# A helical minibinder against a pRiA4b Orf3-like protein

The target was a plasmid pRiA4b Orf3-like domain-containing protein from Pseudomonadaceae: MATTPSMYVLHVQLAPLVVLPPVWRRLAVTGDCSLRRLHHFIQAAFGWESRHLHEFSNGIDHYLPPDPDIGLPEAGTADDRRVKVRHALKAGDRMQYIYDFGDEWLHVIAVETNQPCEITGAWCELLDGAGACPPEDVGGPHGYMAFLQSIHSPTSPAGREALEWAGGPFDPELFDLRAAKAAVQRVCNNQWG

The starting design was a minibinder of 90 residues: SEEVEKQAEQLEKVLSLFLPESEEILSQVREFRELVKEKGGPAGVSFTETRKFRKDVSDSMDKQPALAYKIARHVKALFVAIEEAIARGE

The predicted pose of the binder on its target:
Amino acid sequence: MATTPSMYVLHVQLAPLVVLPPVWRRLAVTGDCSLRRLHHFIQAAFGWESRHLHEFSNGIDHYLPPDPDIGLPEAGTADDRRVKVRHALKAGDRMQYIYDFGDEWLHVIAVETNQPCEITGAWCELLDGAGACPPEDVGGPHGYMAFLQSIHSPTSPAGREALEWAGGPFDPELFDLRAAKAAVQRVCNNQWG
Amino acid sequence: SEEVEKQAEQLEKVLSLFLPESEEILSQVREFRELVKEKGGPAGVSFTETRKFRKDVSDSMDKQPALAYKIARHVKALFVAIEEAIARGE
């Protein structure tokens, strides 16, 4: 039986993170994208540096890269290259994406729409977003809140130390949609995943 | 603080179950515990020092995905305890 191609509009938001604006991205992805490709689209959309482990989960099933030596870590896990968006998500569904098991950046993925489309195979486009990506290795949501508190007074000793660590000025409200769209498109064109 | 020490002890116990693979992370946790003691509590540890510790642990976990999966919740518990203690000035 042929499956009708579909386009998912996903809202992806860092949580629990109480910042203004919230840090989120809206992606259009085809149902034929693997979860491994979705991982790369999310990385590019947020501006993460792809330096840490990740997993997807719906609370029961876990989708992640197999360990090169021992494979999948336990029952209820699957290789995220072998699972497609249309198999993992239905309209109205939510899924978790965790990046960096040390910092534990939780992204809540919510399906906003699922509509037929004519695009077959993997495709993605970044539609919208807000909020700067937290600095890599800042310490997860708690560490980010502490970082933001420190840079609130950028000329204080704590603020200067935090900004020096971050490599320069940091604006939590800055989101360059054009640059992020280009980054996502490069991943899409390069067939990563 | 009492909670940071408790979570560090718990993480060390878990890490000890996975020796020798966990040796690097275990050493990092022990070094951080000594740093906290030298500074008179978690709030005495600088932003840079705390972030170095977290990054060192995270980098070590990334090299060992199977270990990382098993210890991640304990690592998070320690990291949260540290941030909460710092926020309270402990």

The site consisted largely of target loops, flanked by strands and helices, and it was rich in acidic residues. The binder lay across it with its third and fourth helices. Helix 3 ran from target F147, E161 and W165, past V138 and G139, to H52 and L53. Helix 4 began beside target D67 and I70, crossed the loop from D100 to E104, and ended near H142.

All structures and outcomes here were computed, and none was measured in an experiment. Each design made one replacement in the running best and was compared with it.

## Helix 4 and the turn leading into it

The first design, R to P at position 73, came out ahead in the prediction and became the running best. Neither residue made a lasting contact with the target from this spot in helix 4, so the contacts did not explain the gain. Proline usually strains or bends a helix, and an indirect effect on the binder's shape was one possibility.

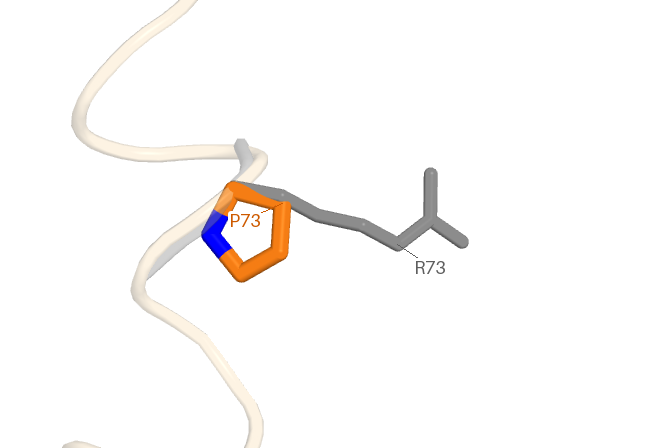
R to P at position 73, with the old side chain gray and the new one orange; target residues, blue in close-ups, are too distant to appear here. Only one of the repeated predictions is pictured each time, with dashes for its possible hydrogen bonds; the text counts only contacts that most of the models share.

With A to R at position 66, predicted binding was essentially unchanged, and alanine stayed. Near the start of helix 4, it had rested against target D67 and I70, its backbone hydrogen-bonded to D67. Arginine instead bonded to the backbone of I70 and lay along I70 and P73 of the target. Binder Y69 also gained a hydrogen bond to target E55, but the new contacts apparently only made up for the old.

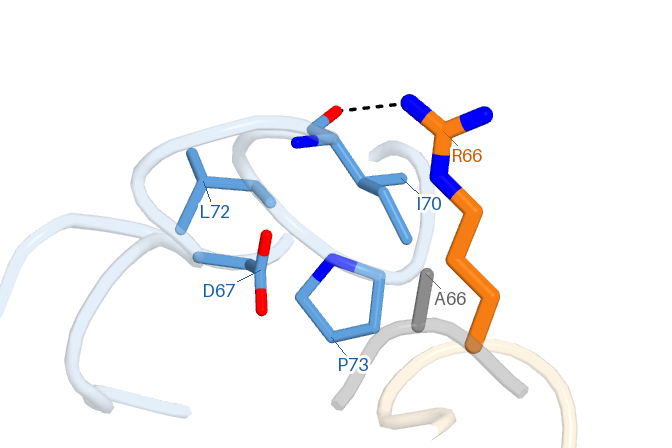
A to R at position 66, beside target D67, I70, L72 and P73.

D to E at position 62 was predicted to be severely damaging and was dropped. At the end of helix 3, aspartate had sat against target H52, hydrogen-bonding to it and to the backbone of L53. Glutamate kept the charge and the backbone bond but lost the bond to H52. Its extra methylene probably put the carboxylate out of register with the histidine.

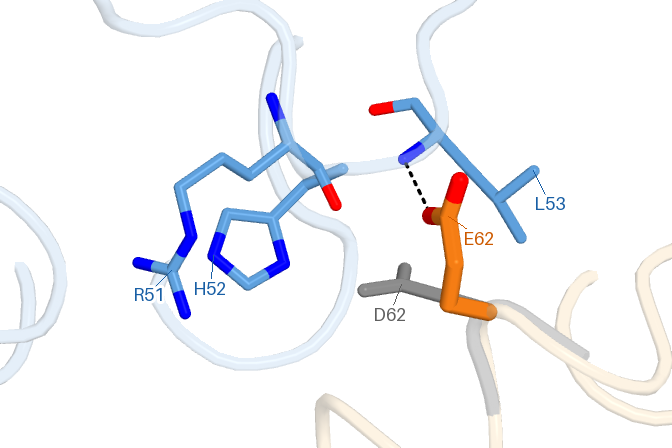
D to E at position 62, with target R51, H52 and L53.

In the loop between the helices, Q to D at position 64 was predicted to be tolerated, without a gain that would carry it forward. Glutamine had only grazed target D67. Aspartate put a like charge near it, and binder A66 no longer nestled against D67. Any repulsion seemed to cost little at this peripheral position.

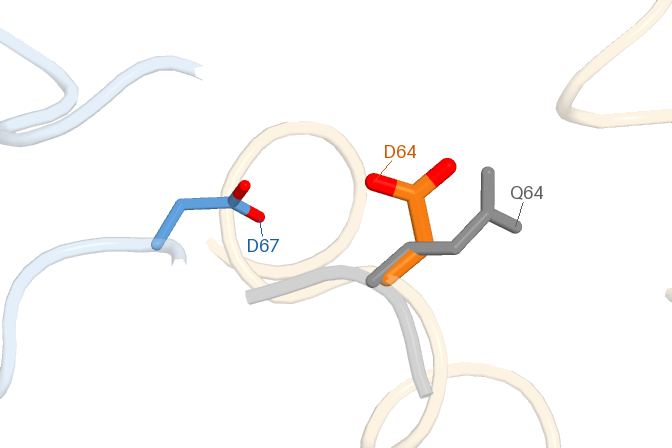
Q to D at position 64, next to target D67.

D to W at position 62 made the modelled interaction far weaker and was discarded. Tryptophan could not be placed reliably, so there were no new contacts to interpret. Removing aspartate's hydrogen bonds to target H52 and L53 while introducing so large a ring system may have been more than the site could accommodate.

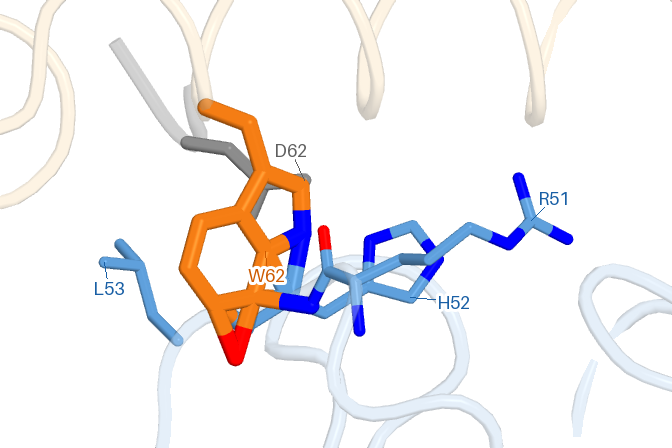
D to W at position 62, shown with target R51, H52 and L53.

## Around target H52 and G139

The design with D to P at position 59 came out behind in the prediction and was not kept. Aspartate had brushed target H52, whereas proline had no persistent partner. Binder K55 also ceased to sit near the like charge of target R51, which should have been no loss. A likelier cause was distortion of helix 3, since proline lacks the amide hydrogen that a helical backbone uses for bonding.

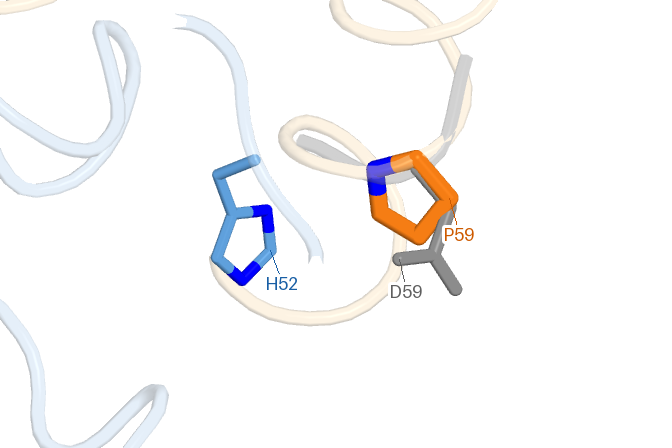
D to P at position 59, near target H52.

F to V at position 79 left the modelled interaction about as strong, and the running best stood. Phenylalanine in helix 4 had covered target G102, while the smaller valine only skimmed G102 and G139. Elsewhere, binder S58 gained a hydrogen bond to target D100. Either the ring contributed little or that bond compensated for it.

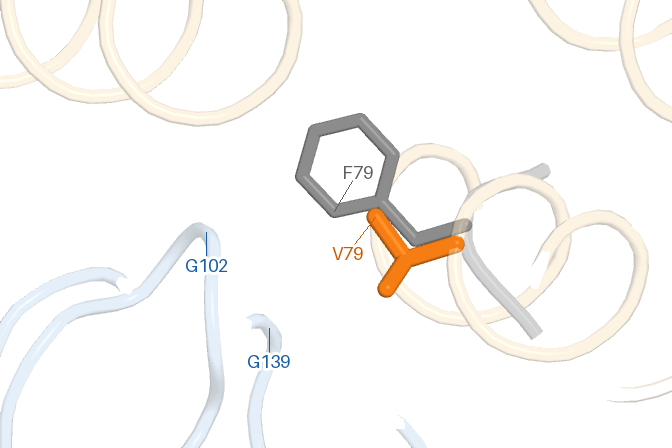
F to V at position 79, with target G102 and G139.

D to N at position 59 was neutral in the prediction, so aspartate remained. Both side chains made only glancing contact with target H52. The charge therefore looked dispensable, which supported the idea that proline's penalty here had come through the backbone.

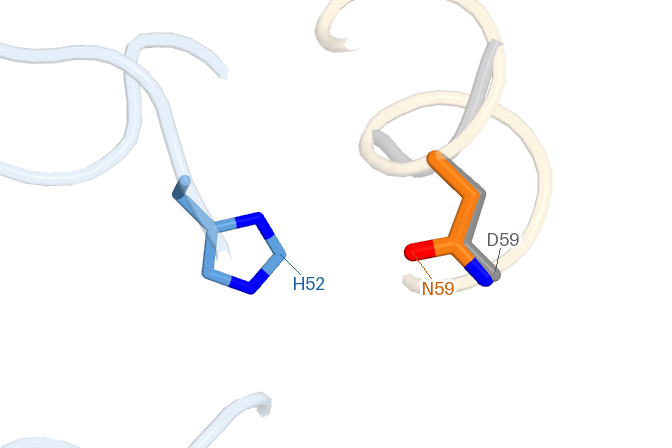
D to N at position 59, near target H52.

After R to E at position 51, predicted binding was much weaker, and arginine was retained. From helix 3 it had lain against target V138 and W165 and donated a hydrogen bond to the V138 backbone. Glutamate still touched both residues but could not donate that bond, and binder R54 lost its own to the backbone of target G139. The missing bonds and an added negative charge over an acidic surface plausibly accounted for the drop.

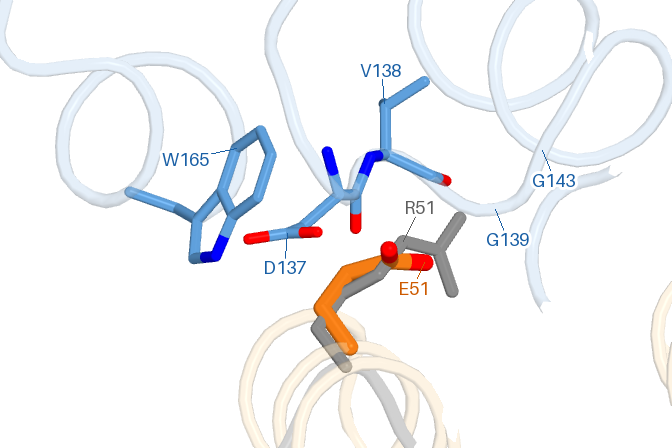
R to E at position 51, among target D137, V138, G139, G143 and W165.

## The central loops around target F101 and L53

A to R at position 72 was predicted to be advantageous, and it joined P73 in the running best. Alanine, in the middle of helix 4, had scarcely reached target F101. Arginine lay against that ring and formed salt bridges with target E55 and E104. Its chemistry appeared to suit the spot, offering an aliphatic stem to the phenylalanine and a positive tip to the acids beyond.

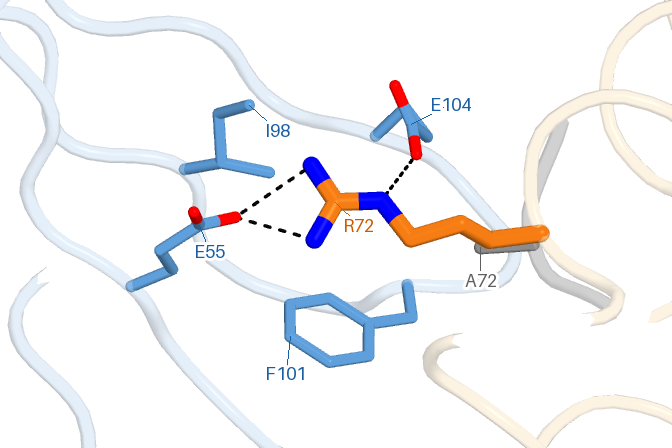
A to R at position 72, with target E55, I98, F101 and E104.

A to L at position 68 was expected to hurt greatly and was rejected. One helical turn before position 72, alanine had lightly touched target L53 and F101. Leucine made fuller contact with F101, but binder M61 lost that ring, binder P65 came away from target L53, and the backbone bond from binder A66 to target D67 disappeared. The larger side chain seemed to wedge its neighbours off the target.

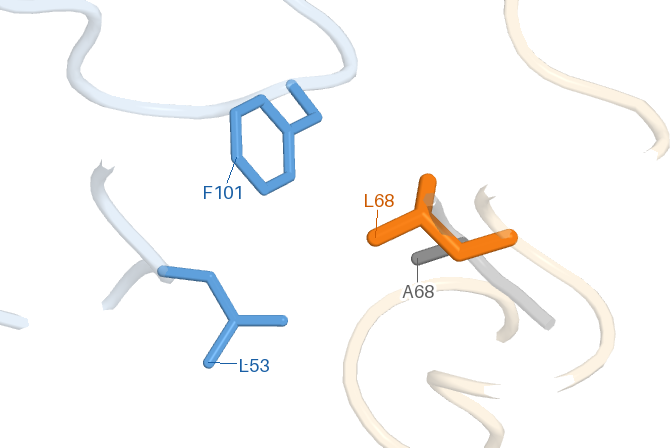
A to L at position 68, beside target L53 and F101.

D to F at position 62 came out roughly level in the prediction and was not adopted. Phenylalanine gave up aspartate's hydrogen bonds and spread against target R51, H52 and L53. Binder M61 lost target F101, while binder Y69 left target E74, met F101 and bonded to the backbone of target P65. Aspartate was thus replaceable. Perhaps a phenyl ring recovered enough through surface contact to offset the lost bonds, where glutamate and the bulkier tryptophan could not, although those had been tried before R72 was present.

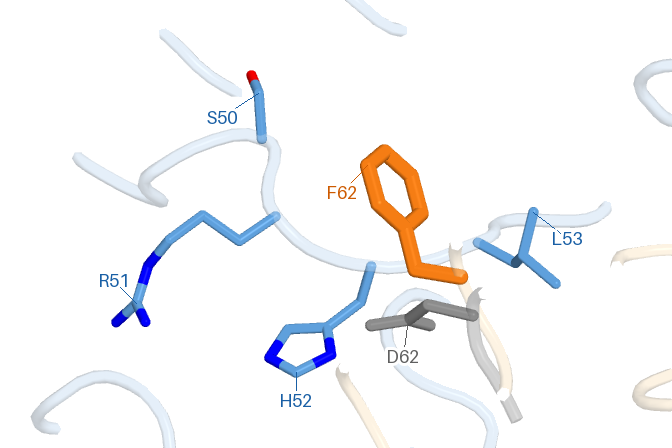
D to F at position 62, with target S50, R51, H52 and L53.

With R to L at position 54 the modelled interaction got stronger, and leucine was carried forward alongside R72 and P73. This helix 3 arginine had formed a salt bridge with target D103 and a hydrogen bond to the G139 backbone, whereas leucine merely brushed V138 and G139. Binder S58 gained a hydrogen bond to target D100, but binder R51 lost one to the target G143 backbone, R72 lost its bridge to target E104, and binder D59 came near the like charge of target D137. These contacts did not readily explain the gain. Leucine may have spared the cost of stripping water from a charged group, or let the helix settle differently.

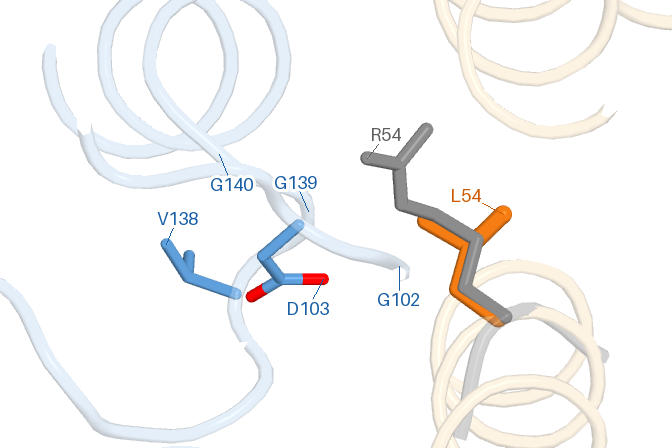
R to L at position 54, with target G102, D103, V138, G139 and G140.

## The flanks at target D67 and W165

A to R at position 66, made this time in the updated running best, again had no clear effect on predicted binding and was left out. Arginine exchanged alanine's contacts with target D67 for a bond to the I70 backbone. Binder M61 and Y69 picked up contacts, while binder P65 lost target L53 and binder K76 lost target E104. Once more it looked like an even trade.

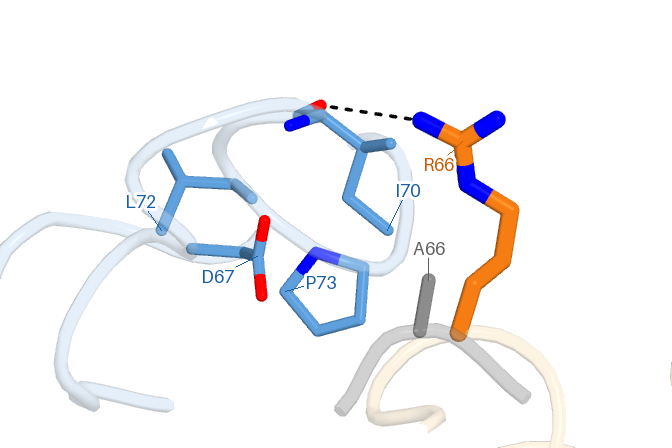
A to R at position 66, shown with target D67, I70, L72 and P73.

F to R at position 47 was predicted to be damaging, so phenylalanine stayed. At the start of helix 3, its ring had nestled among target F147, E161, A162 and W165, whereas arginine only grazed A146 and E161. Binder S46 lost its hydrogen bond to target E161, and binder R51 left target V138 for a salt bridge with E161. This largely hydrophobic patch seemed to prefer a nonpolar ring, and the new charge pair did not make up the difference.

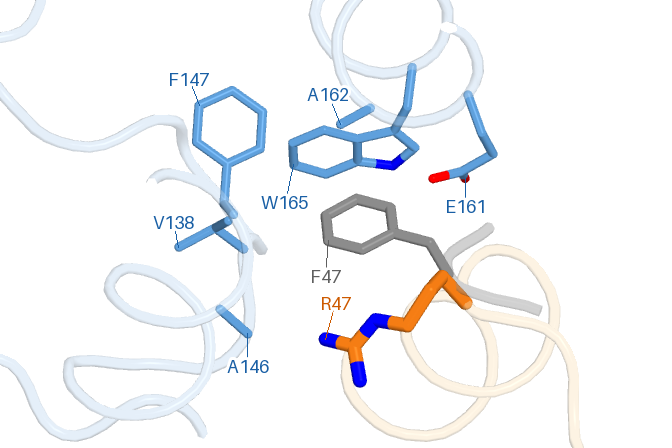
F to R at position 47, among target V138, A146, F147, E161, A162 and W165.

P to D at position 65 came out far behind in the prediction and was set aside. Proline had opened helix 4, fitted against target L53 and D67. The variant gave no trustworthy placement, so any explanation was tentative, but aspartate would have removed a rigid nonpolar ring and brought a negative charge close to D67.

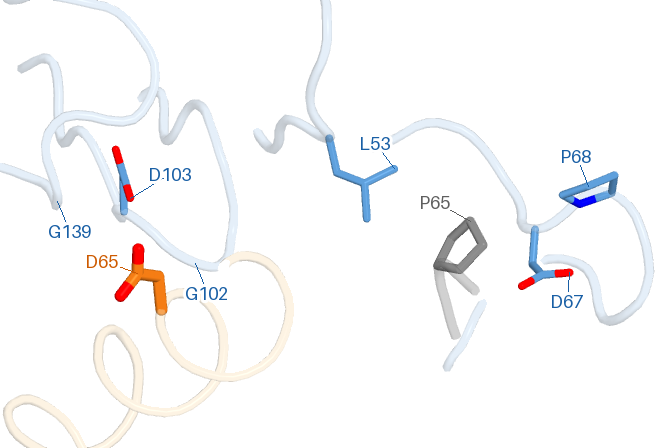
P to D at position 65, laid onto the earlier design's pose, with target L53, D67, P68, G102, D103 and G139.

P to H at position 65 also made predicted binding much weaker, and proline was kept. No dependable arrangement emerged to compare with proline's contacts at target L53 and D67. Because histidine is not acidic, repulsion alone could not explain both results. The loss of proline's compact shape and backbone constraint was the more plausible common cause.

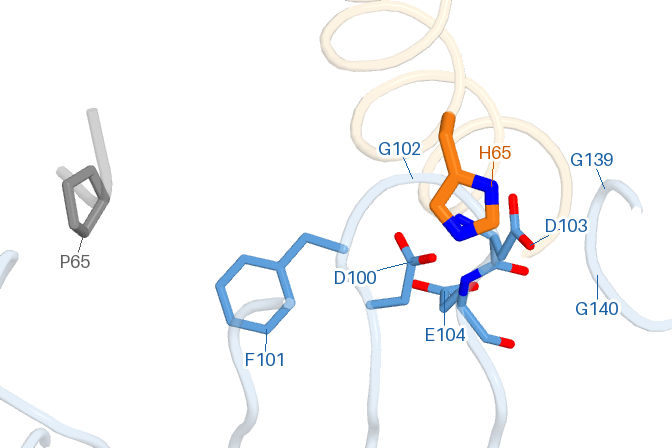
P to H at position 65, laid onto the earlier design's pose, with target D100 to E104, G139 and G140.

## The interface as a whole

The best design combined R to L at position 54, A to R at position 72 and R to P at position 73: SEEVEKQAEQLEKVLSLFLPESEEILSQVREFRELVKEKGGPAGVSFTETRKFLKDVSDSMDKQPALAYKIRPHVKALFVAIEEAIARGE

Its predicted binding was far stronger than that of the starting design, and its interface was modelled with confidence.

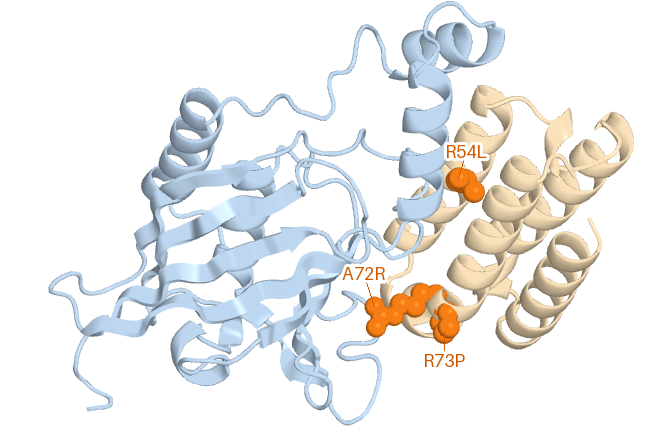
The final complex, with the target pale blue, the binder pale orange and the replaced side chains L54, R72 and P73 as orange spheres.

On helix 3, the predictions favored an aromatic ring at binder position 47 against target F147 and W165, and an arginine at 51 able to bond to the target V138 backbone. Leucine was preferred to arginine at 54, despite the acidic surroundings. Position 62 accepted a hydrogen-bonding aspartate or a phenylalanine lying against target H52 and L53.

On helix 4, they favored proline at 65, a small residue at 68, and an arginine at 72 reaching across target F101 to E55. Proline at 73 was also favored, for no reason evident in the contacts. Binder positions 59, 64, 66 and 79 each tolerated an alternative without benefit, while other contact residues, including M61, Y69 and K76, went untested.

The predictions argued against arginine at 47, charge reversal at 51, proline at 59, glutamate or tryptophan at 62, giving up the proline at 65, and extra bulk at 68.